Minibinder variants against the CRISPR system Cms protein Csm2

The target is the bacterial CRISPR system Cms protein Csm2.

Target sequence: MNQYNRAGYGGGGQQGGRQQGYAGGRDLPRDDRVTNYWPDYLKGGYFDDDGCLKIEYVSREKVEPLVKKMASLTSHQVRRYFGHCRALETRLKSGGTSWTAVWPEVKKLAIAASDGVSKSPPKIPTLFHDFIQRNVDAIKSEKDFLKGFLPHFEALVGFGQAHFKKERS

Starting minibinder sequence: QSIFSPQLQVPVIINGKKYVLIKDLDDPNGPIIRDPIFDDEVDFPELMARILARSGFSVEQARKNLGGDVSEEELKKILEELEKLQ

Predicted structure:
Amino acid sequence: MNQYNRAGYGGGGQQGGRQQGYAGGRDLPRDDRVTNYWPDYLKGGYFDDDGCLKIEYVSREKVEPLVKKMASLTSHQVRRYFGHCRALETRLKSGGTSWTAVWPEVKKLAIAASDGVSKSPPKIPTLFHDFIQRNVDAIKSEKDFLKGFLPHFEALVGFGQAHFKKERS
Amino acid sequence: QSIFSPQLQVPVIINGKKYVLIKDLDDPNGPIIRDPIFDDEVDFPELMARILARSGFSVEQARKNLGGDVSEEELKKILEELEKLQ
Repeated sequence: MNQYNRAGYGGGGQQGGRQQGYAGGRDLPRDDRVTNYWPDYLKGGYFDDDGCLKIEYVSREKVEPLVKKMASLTSHQVRRYFGHCRALETRLKSGGTSWTAVWPEVKKLAIAASDGVSKSPPKIPTLFHDFIQRNVDAIKSEKDFLKGFLPHFEALVGFGQAHFKKERS
Repeated sequence: QSIFSPQLQVPVIINGKKYVLIKDLDDPNGPIIRDPIFDDEVDFPELMARILARSGFSVEQARKNLGGDVSEEELKKILEELEKLQ
């Protein structure tokens, strides 16, 4: 119900609102961002100079610690987001749909995450919301979606299986 | 009300098994979207090989990029599985 509590704010520096002196920061909004754990996340996009997905985005070393921080993320919720992506992949690969038509459906991931994190109680953790936002922002092409984001998200799901909350709703 | 498309039923074959992707994502009591990543037991080498294949890695590229990140035994198994997917 209170994923960001600004009622007692004294300006938490994450959003540049703390110019007036910080006095009671225990209630500052929690800024649980991917870059708190992975500082150079998505700098330069998904691909190395050879055009291959940077291996860290599918590595246990980088991906598993990130998903462990998403402790309240349920298996049901991750299935919903990943399933949307899988359906879009199928449409693209079947040849009946262009990237131009699919791109707005990829943007809906960010809309859904903003809605889910804003519910009372939240349906997804703030960190998963930030994960989705950053990746949707990084996707500029069909290649980014199919060869960058999807394998990365698949790794998050795969390495996260033991860590997701086992809840149907 | 659904922010995602209300329903998409797409038959797929993943690893020789038939699935139907059912996208009723905003109904918590609705059909469960089925996918091998959730519904099959896949050991780590097979999972990694599938991810690398999706991303377009050749066996040579995978060997170059995974060196040092996994044990030699895991690397061998990953590359064997990846070769099957090529």

All structures here are computed models, and the changes in binding are predictions that no experiment has checked.

The first candidate makes two mutations in the starting binder, F to D at position 38 and L to T at position 47. The loop residue F38 rests against the target's V78, R79, F82 and V157, while L47, in the first helix, lies on the target's G158. Predicted affinity decreases, and the starting design remains the template. The candidate cannot be placed reliably on the target. Both mutations remove nonpolar surface, a plausible cost, but this pairing does not separate their effects.

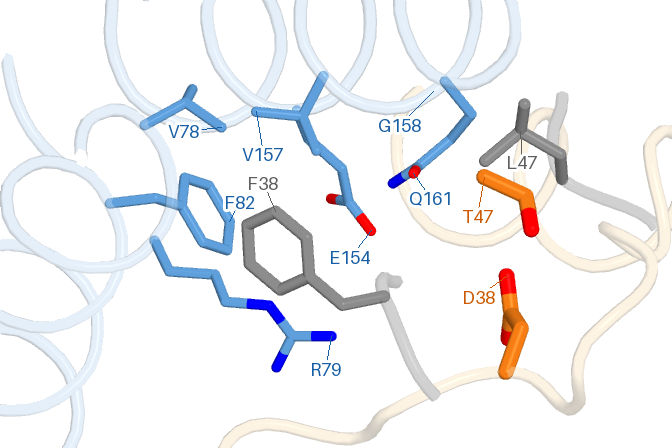
F to D at position 38 and L to T at position 47, overlaid on the template's pose, with old side chains gray, new ones orange and target residues such as F82, V157 and G158 blue. Here and below, any dashes link polar atoms that lie close in one sampled model; the text follows the consensus of the predictions, so the two can differ.

The next candidate combines M to F at position 48, S to W at position 55 and L to I at position 66. In the first helix, M48 touches the target's V58 and F159, and S55 sits against the target's L53 and P151 while hydrogen bonding to the backbone of K147. L66, in the second helix, meets the target's I55. Predicted affinity decreases sharply, and no dependable binding pose emerges. Tryptophan may be too bulky for the serine's niche, although either of the other mutations could contribute.

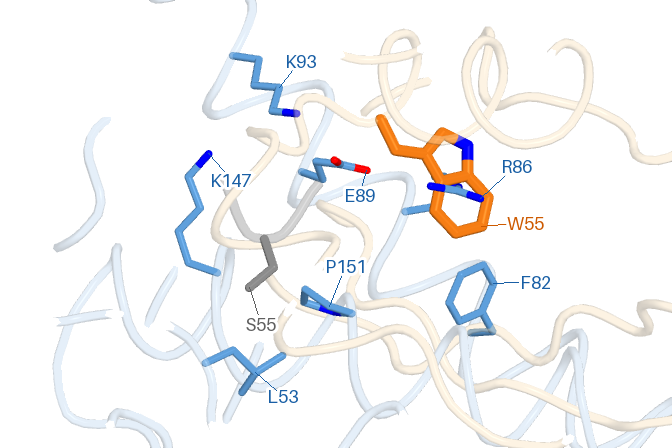
S to W at position 55, overlaid on the template's pose near target residues L53, K147 and P151.

F to D at position 38 is then made alone, replacing the ring that lies on the target's V78, R79, F82 and V157. The result is a large decrease in predicted affinity, with the binder's placement left uncertain. A carboxylate probably suits this mostly nonpolar patch poorly, even with R79 nearby. Why the loss is milder when threonine also occupies position 47 is unclear.

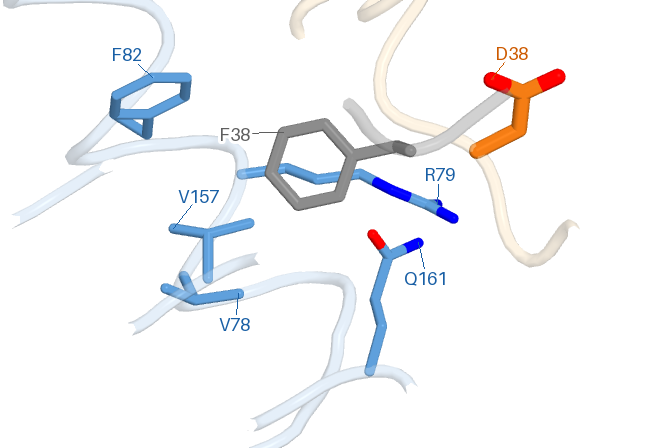
F to D at position 38, beside target residues V78, R79, F82 and V157.

Another candidate has F to L at position 57, in the loop after the first helix, where the phenylalanine covers the target's C52, L53 and I55. Predicted affinity decreases. The modeled complex is too uncertain to show what the leucine touches. Since both residues are hydrophobic, the size or flat shape of the ring seems to matter.

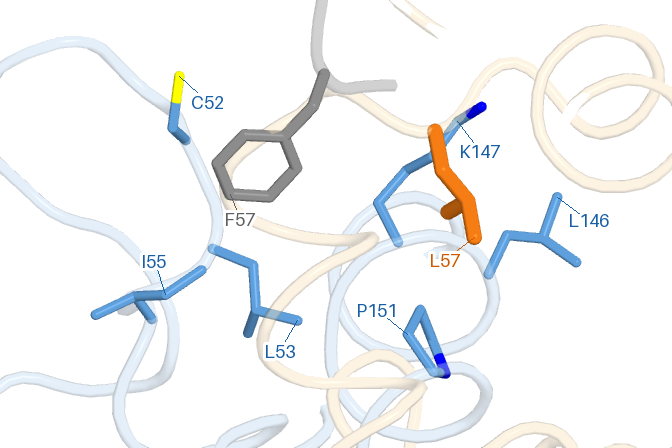
F to L at position 57, overlaid on the template's pose near target residues C52, L53 and I55.

In the binder's third strand, D to E at position 35 lengthens a side chain that forms a salt bridge with the target's R86. There is a decrease in predicted affinity, and no well-defined pose is found. The charge is unchanged, so the extra methylene may put the carboxylate in a less useful place.

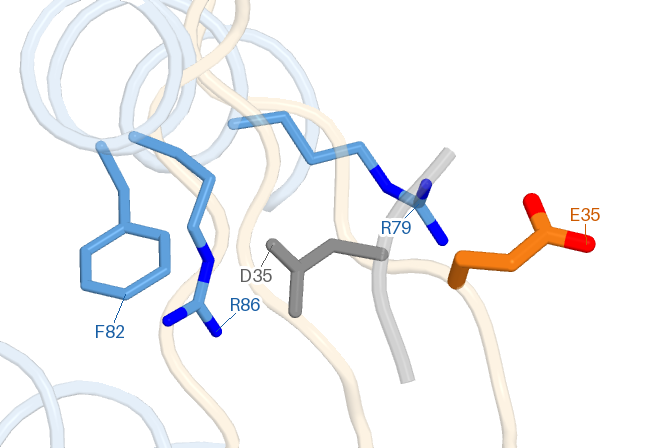
D to E at position 35, overlaid on the template's pose near target residues R79, F82 and R86.

G to Q at position 56 adds a side chain to a loop residue that only grazes the target's K147. Predicted affinity decreases greatly, and the candidate has no trustworthy placement. So slight a contact does not explain the loss. Glycine can adopt backbone angles that strain other residues, and the turn out of the first helix may depend on this.

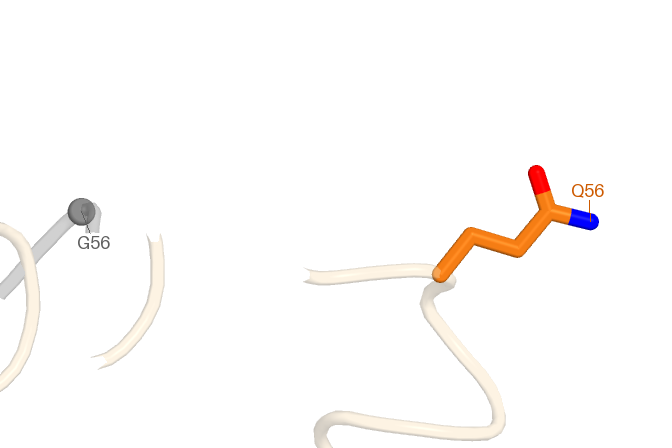
G to Q at position 56, overlaid on the template's pose, with no target residue near enough to draw.

I to E at position 33 is paired with L to M at position 66. In the third strand, I33 lies against the target's G83 and hydrogen bonds through its backbone to R79, while L66 touches the target's I55. Predicted affinity increases greatly, and this candidate becomes the template. M66 still meets I55, but E33 has no lasting contact with the target. The binder shifts, so that its Q9 engages the target's H76 and R79, its F38 leaves V78, and its D39 loses a salt bridge to R79. The gain may come from this repositioning, and neither mutation can be credited alone.

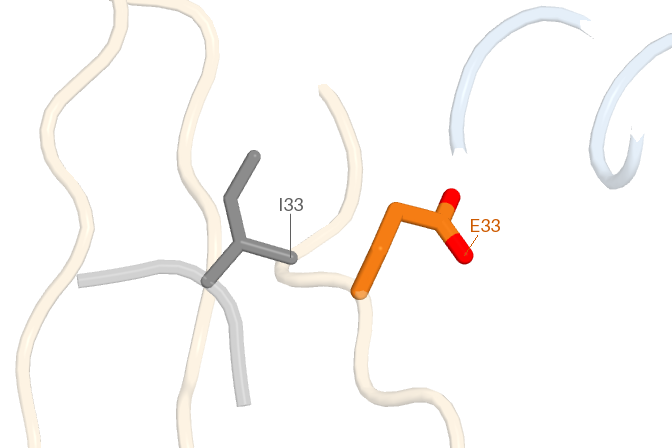
I to E at position 33, with the previous binder overlaid on the new pose and no target residue near enough to draw.

On this template, V to Q at position 20 alters a second-strand residue that leans on the target's R79. Predicted affinity decreases, so valine stays. Glutamine still reaches R79, but elsewhere the binder's M48 loses touch with the target's F159. Valine favors strand structure, and replacing it may subtly change how the binder sits.

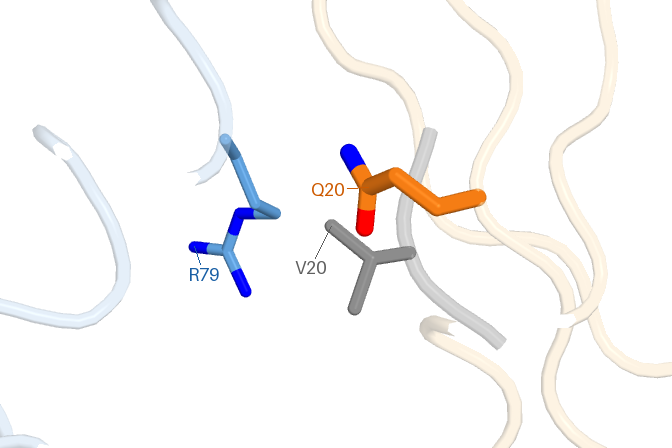
V to Q at position 20, next to target residue R79.

In the second helix, N to K at position 65 replaces a residue in contact with the target's I55. An increase in predicted affinity follows, and the mutation joins the template. The lysine keeps that contact, lies along the target's D50 and C52, and forms salt bridges with D48 and D50. The binder's S55 also regains its hydrogen bond to the backbone of the target's K147. Lysine appears to suit this spot because its hydrocarbon stem covers nonpolar residues while its charged tip reaches an acidic loop.

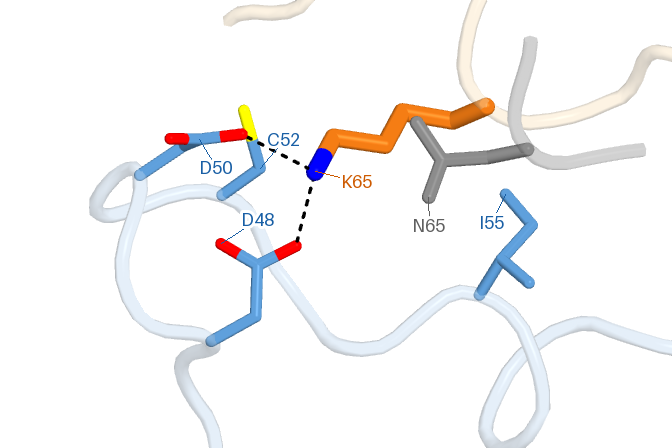
N to K at position 65, among target residues D48, D50, C52 and I55.

The next candidate carries E to I at position 33 and G to K at position 67, in the loop after the second helix. Neither old residue touches the target consistently. Predicted affinity decreases steeply, and both mutations are dropped. The new residues find no stable partners either, but the pose moves and the binder's I3 comes away from the target's R80 and Y81. Losing a flexible glycine could be responsible, though the local contacts do not settle the cause.

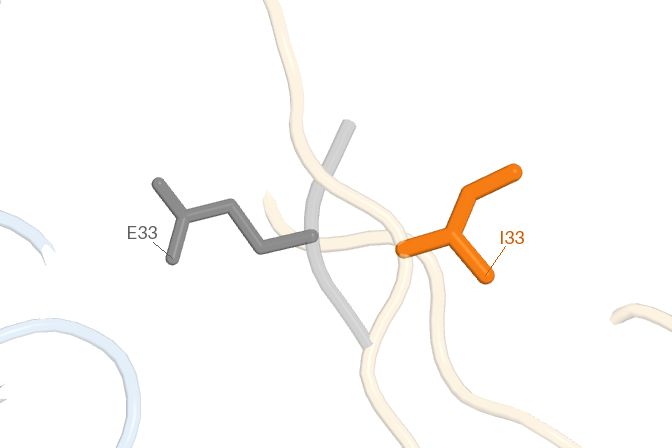
E to I at position 33, with the previous binder overlaid on the new pose and no target residue within drawing range.

V to A at position 20, F to I at position 38 and S to D at position 55 are made together. In the template, V20 touches the target's R79, and F38 touches its R79, F82 and V157. S55 fits against the target's L53 and P151 and hydrogen bonds to the K147 backbone. The decrease in predicted affinity is large, and no credible pose remains. Smaller hydrophobic side chains and a charge in the serine's niche could all hurt, in unknown proportions.

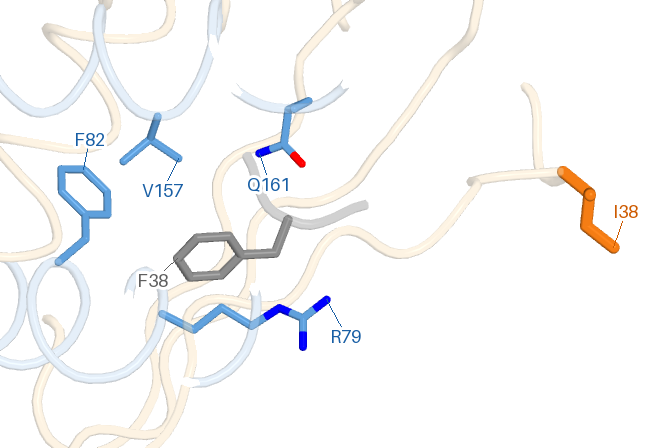
F to I at position 38, overlaid on the template's pose near target residues R79, F82 and V157.

Another combination is E to I at position 33, M to L at position 66 and D to K at position 69. E33 has no persistent partner, M66 rests on the target's I55, and the loop residue D69 just brushes I55. Predicted affinity increases, and all three mutations pass into the template. In a shifted pose, I33 lies on the target's R86 and T90, and both L66 and K69 meet I55. The binder's I3 moves from the target's R80 and Y81 to I111 and D115, while its F4 picks up R80. Added nonpolar contact may help, as may removing an acid that lay near the target's E61 in the starting design, but no mutation is isolated here.

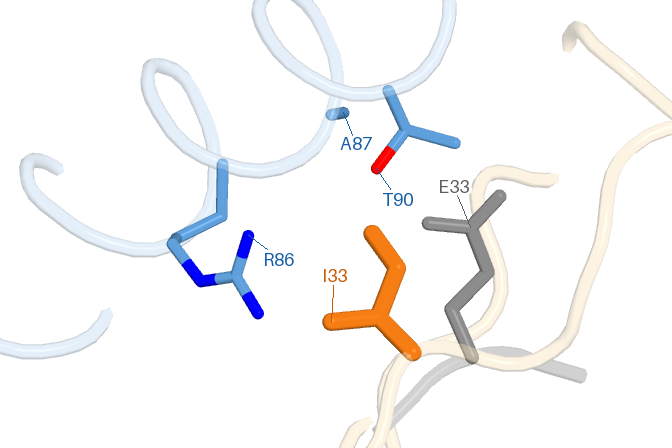
E to I at position 33 near target residues R86, A87 and T90, with the previous binder overlaid on the new pose.

Near the binder's N terminus, S to E at position 2 replaces a serine that hydrogen bonds to the target's R80. Predicted affinity is essentially unchanged, and the template keeps serine. The glutamate makes no regular contact, despite its charge, and a few contacts elsewhere rearrange. The serine's hydrogen bond therefore seems dispensable.

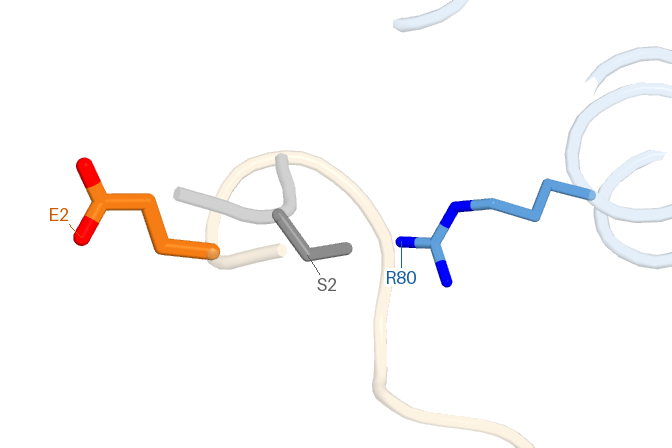
S to E at position 2, shown with target residue R80.

L to V at position 66 shortens the second-helix side chain that sits on the target's I55. This brings a marked decrease in predicted affinity. Valine fails to hold the contact, the pose shifts, and the binder's I3 and Q7 part from the target's K108 and G83, respectively. Leucine and methionine both reach I55, which suggests that length matters. Valine's branching close to the backbone is also less favorable in a helix.

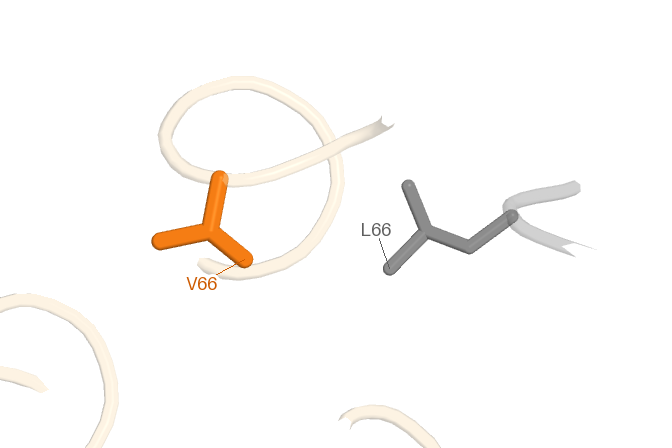
L to V at position 66, with the previous binder overlaid on the new pose and no target residue close enough to show.

D to F at position 35 comes with S to A at position 55. D35 forms a salt bridge with the target's R86, and S55 contacts the target's L53, P151 and K147 backbone. Predicted affinity decreases. F35 settles on the target's R79, F82 and V157, while A55 keeps L53 and P151 but has no hydroxyl to offer K147. The binder's Q7 and Q9 also change partners. The new aromatic contact apparently fails to repay the lost polar interactions, though either mutation could dominate.

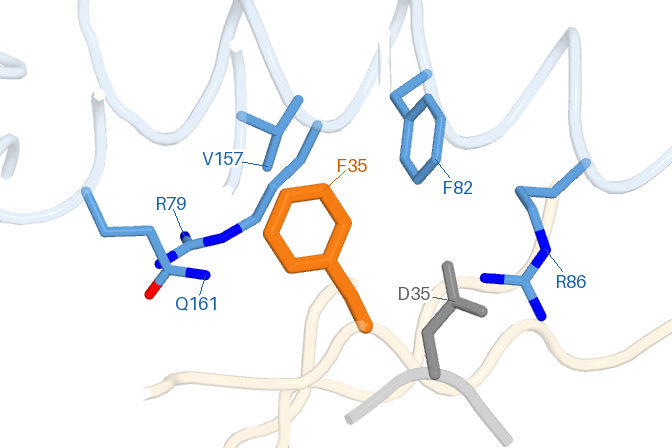
D to F at position 35, among target residues R79, F82, R86 and V157.

In the first helix, R to M at position 54 removes an arginine that forms salt bridges with the target's E89 and E154. It also lies against the target's R86, L150 and P151, close to the positive charges of R86 and K93. Predicted affinity decreases sharply. Methionine retains L150 and P151 and makes a backbone hydrogen bond to the target's K147, but cannot pair with the glutamates. Those salt bridges probably outweigh any repulsion the arginine experiences.

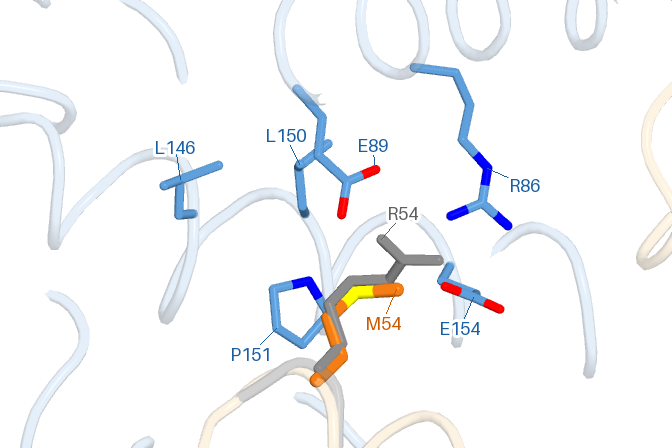
R to M at position 54, with target residues R86, E89, L150, P151 and E154.

K to Q at position 69 neutralizes a loop residue that touches the target's I55. Predicted affinity holds about level, and lysine is retained. The glutamine only skims the target's E61, and the binder's M48 loses contact with the target's V58. Neither a positive charge nor contact with I55 appears necessary at this position.

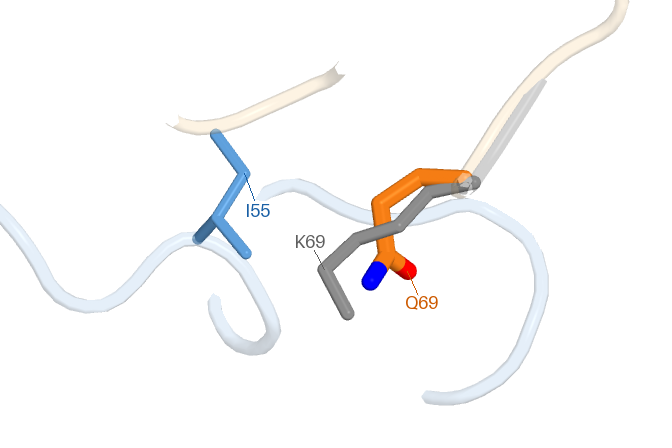
K to Q at position 69, shown with target residue I55.

S to Y at position 5 enlarges a residue in the N-terminal loop that has only glancing contact with the target's H84, R91 and E105. There is no appreciable change in predicted affinity, so the template stands. Y5 hydrogen bonds through its backbone to the target's R80, and the binder's I3 trades the target's I111 and D115 for R80. This segment seems able to adopt different arrangements of similar value.

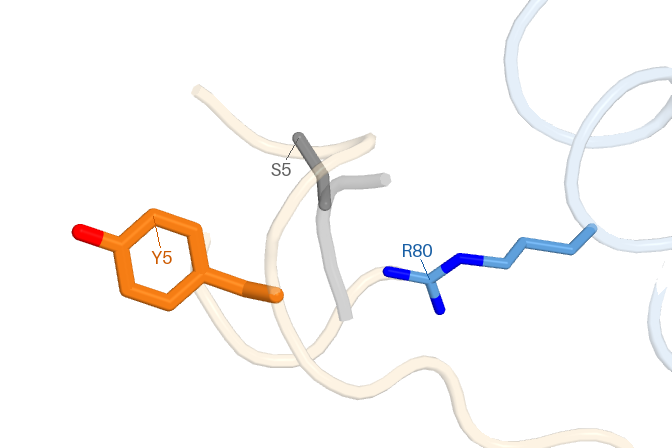
S to Y at position 5 near target residue R80, with the previous binder overlaid on the new pose.

The best design of the series differs from the start by N to K at position 65 and D to K at position 69, since positions 33 and 66 have returned to their original residues. Its predicted affinity is far higher than the starting design's, and its interface is modeled with confidence.

Final minibinder sequence: QSIFSPQLQVPVIINGKKYVLIKDLDDPNGPIIRDPIFDDEVDFPELMARILARSGFSVEQARKKLGGKVSEEELKKILEELEKLQ

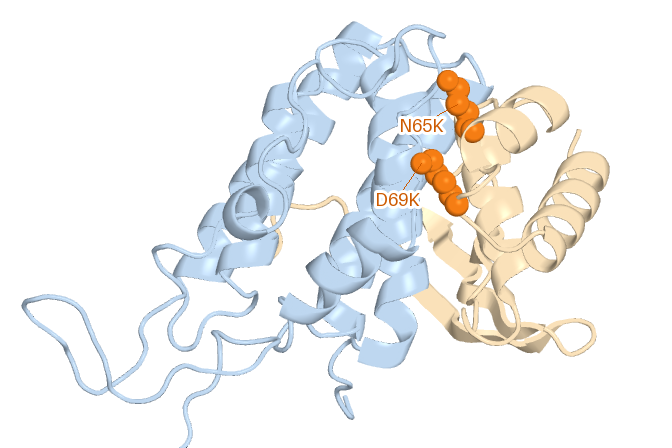
The whole final complex, with Csm2 pale blue, the binder pale orange and the binder's changed side chains, K65 and K69, as orange spheres.

The predictions favor a binder that combines hydrophobic cover with well-placed charges. The clearest charge preferences are arginine at position 54 for the target's E89 and E154, lysine at 65 for its D48 and D50, and aspartate at 35 for its R86. Around the target's I55, they favor phenylalanine at 57 and a side chain with the reach of leucine or methionine at 66. Glycine at 56, valine at 20 and phenylalanine at 38 each outrank their replacements, although F38 is not among the final pose's contacts. Serine looks suitable at 55, but it is changed only alongside other mutations. The binder's I3, F4, F44, L47, M48 and I51 supply further nonpolar contact in the model, without being tested individually.

Binder positions 2, 5 and 69 show some tolerance, with lysine and glutamine about equal at 69. The predictions argue against an acid at 38, shorter side chains at 57 and 66, a longer acid at 35, losing the charge at 54, and giving up the glycine at 56 merely because it makes little contact with the target.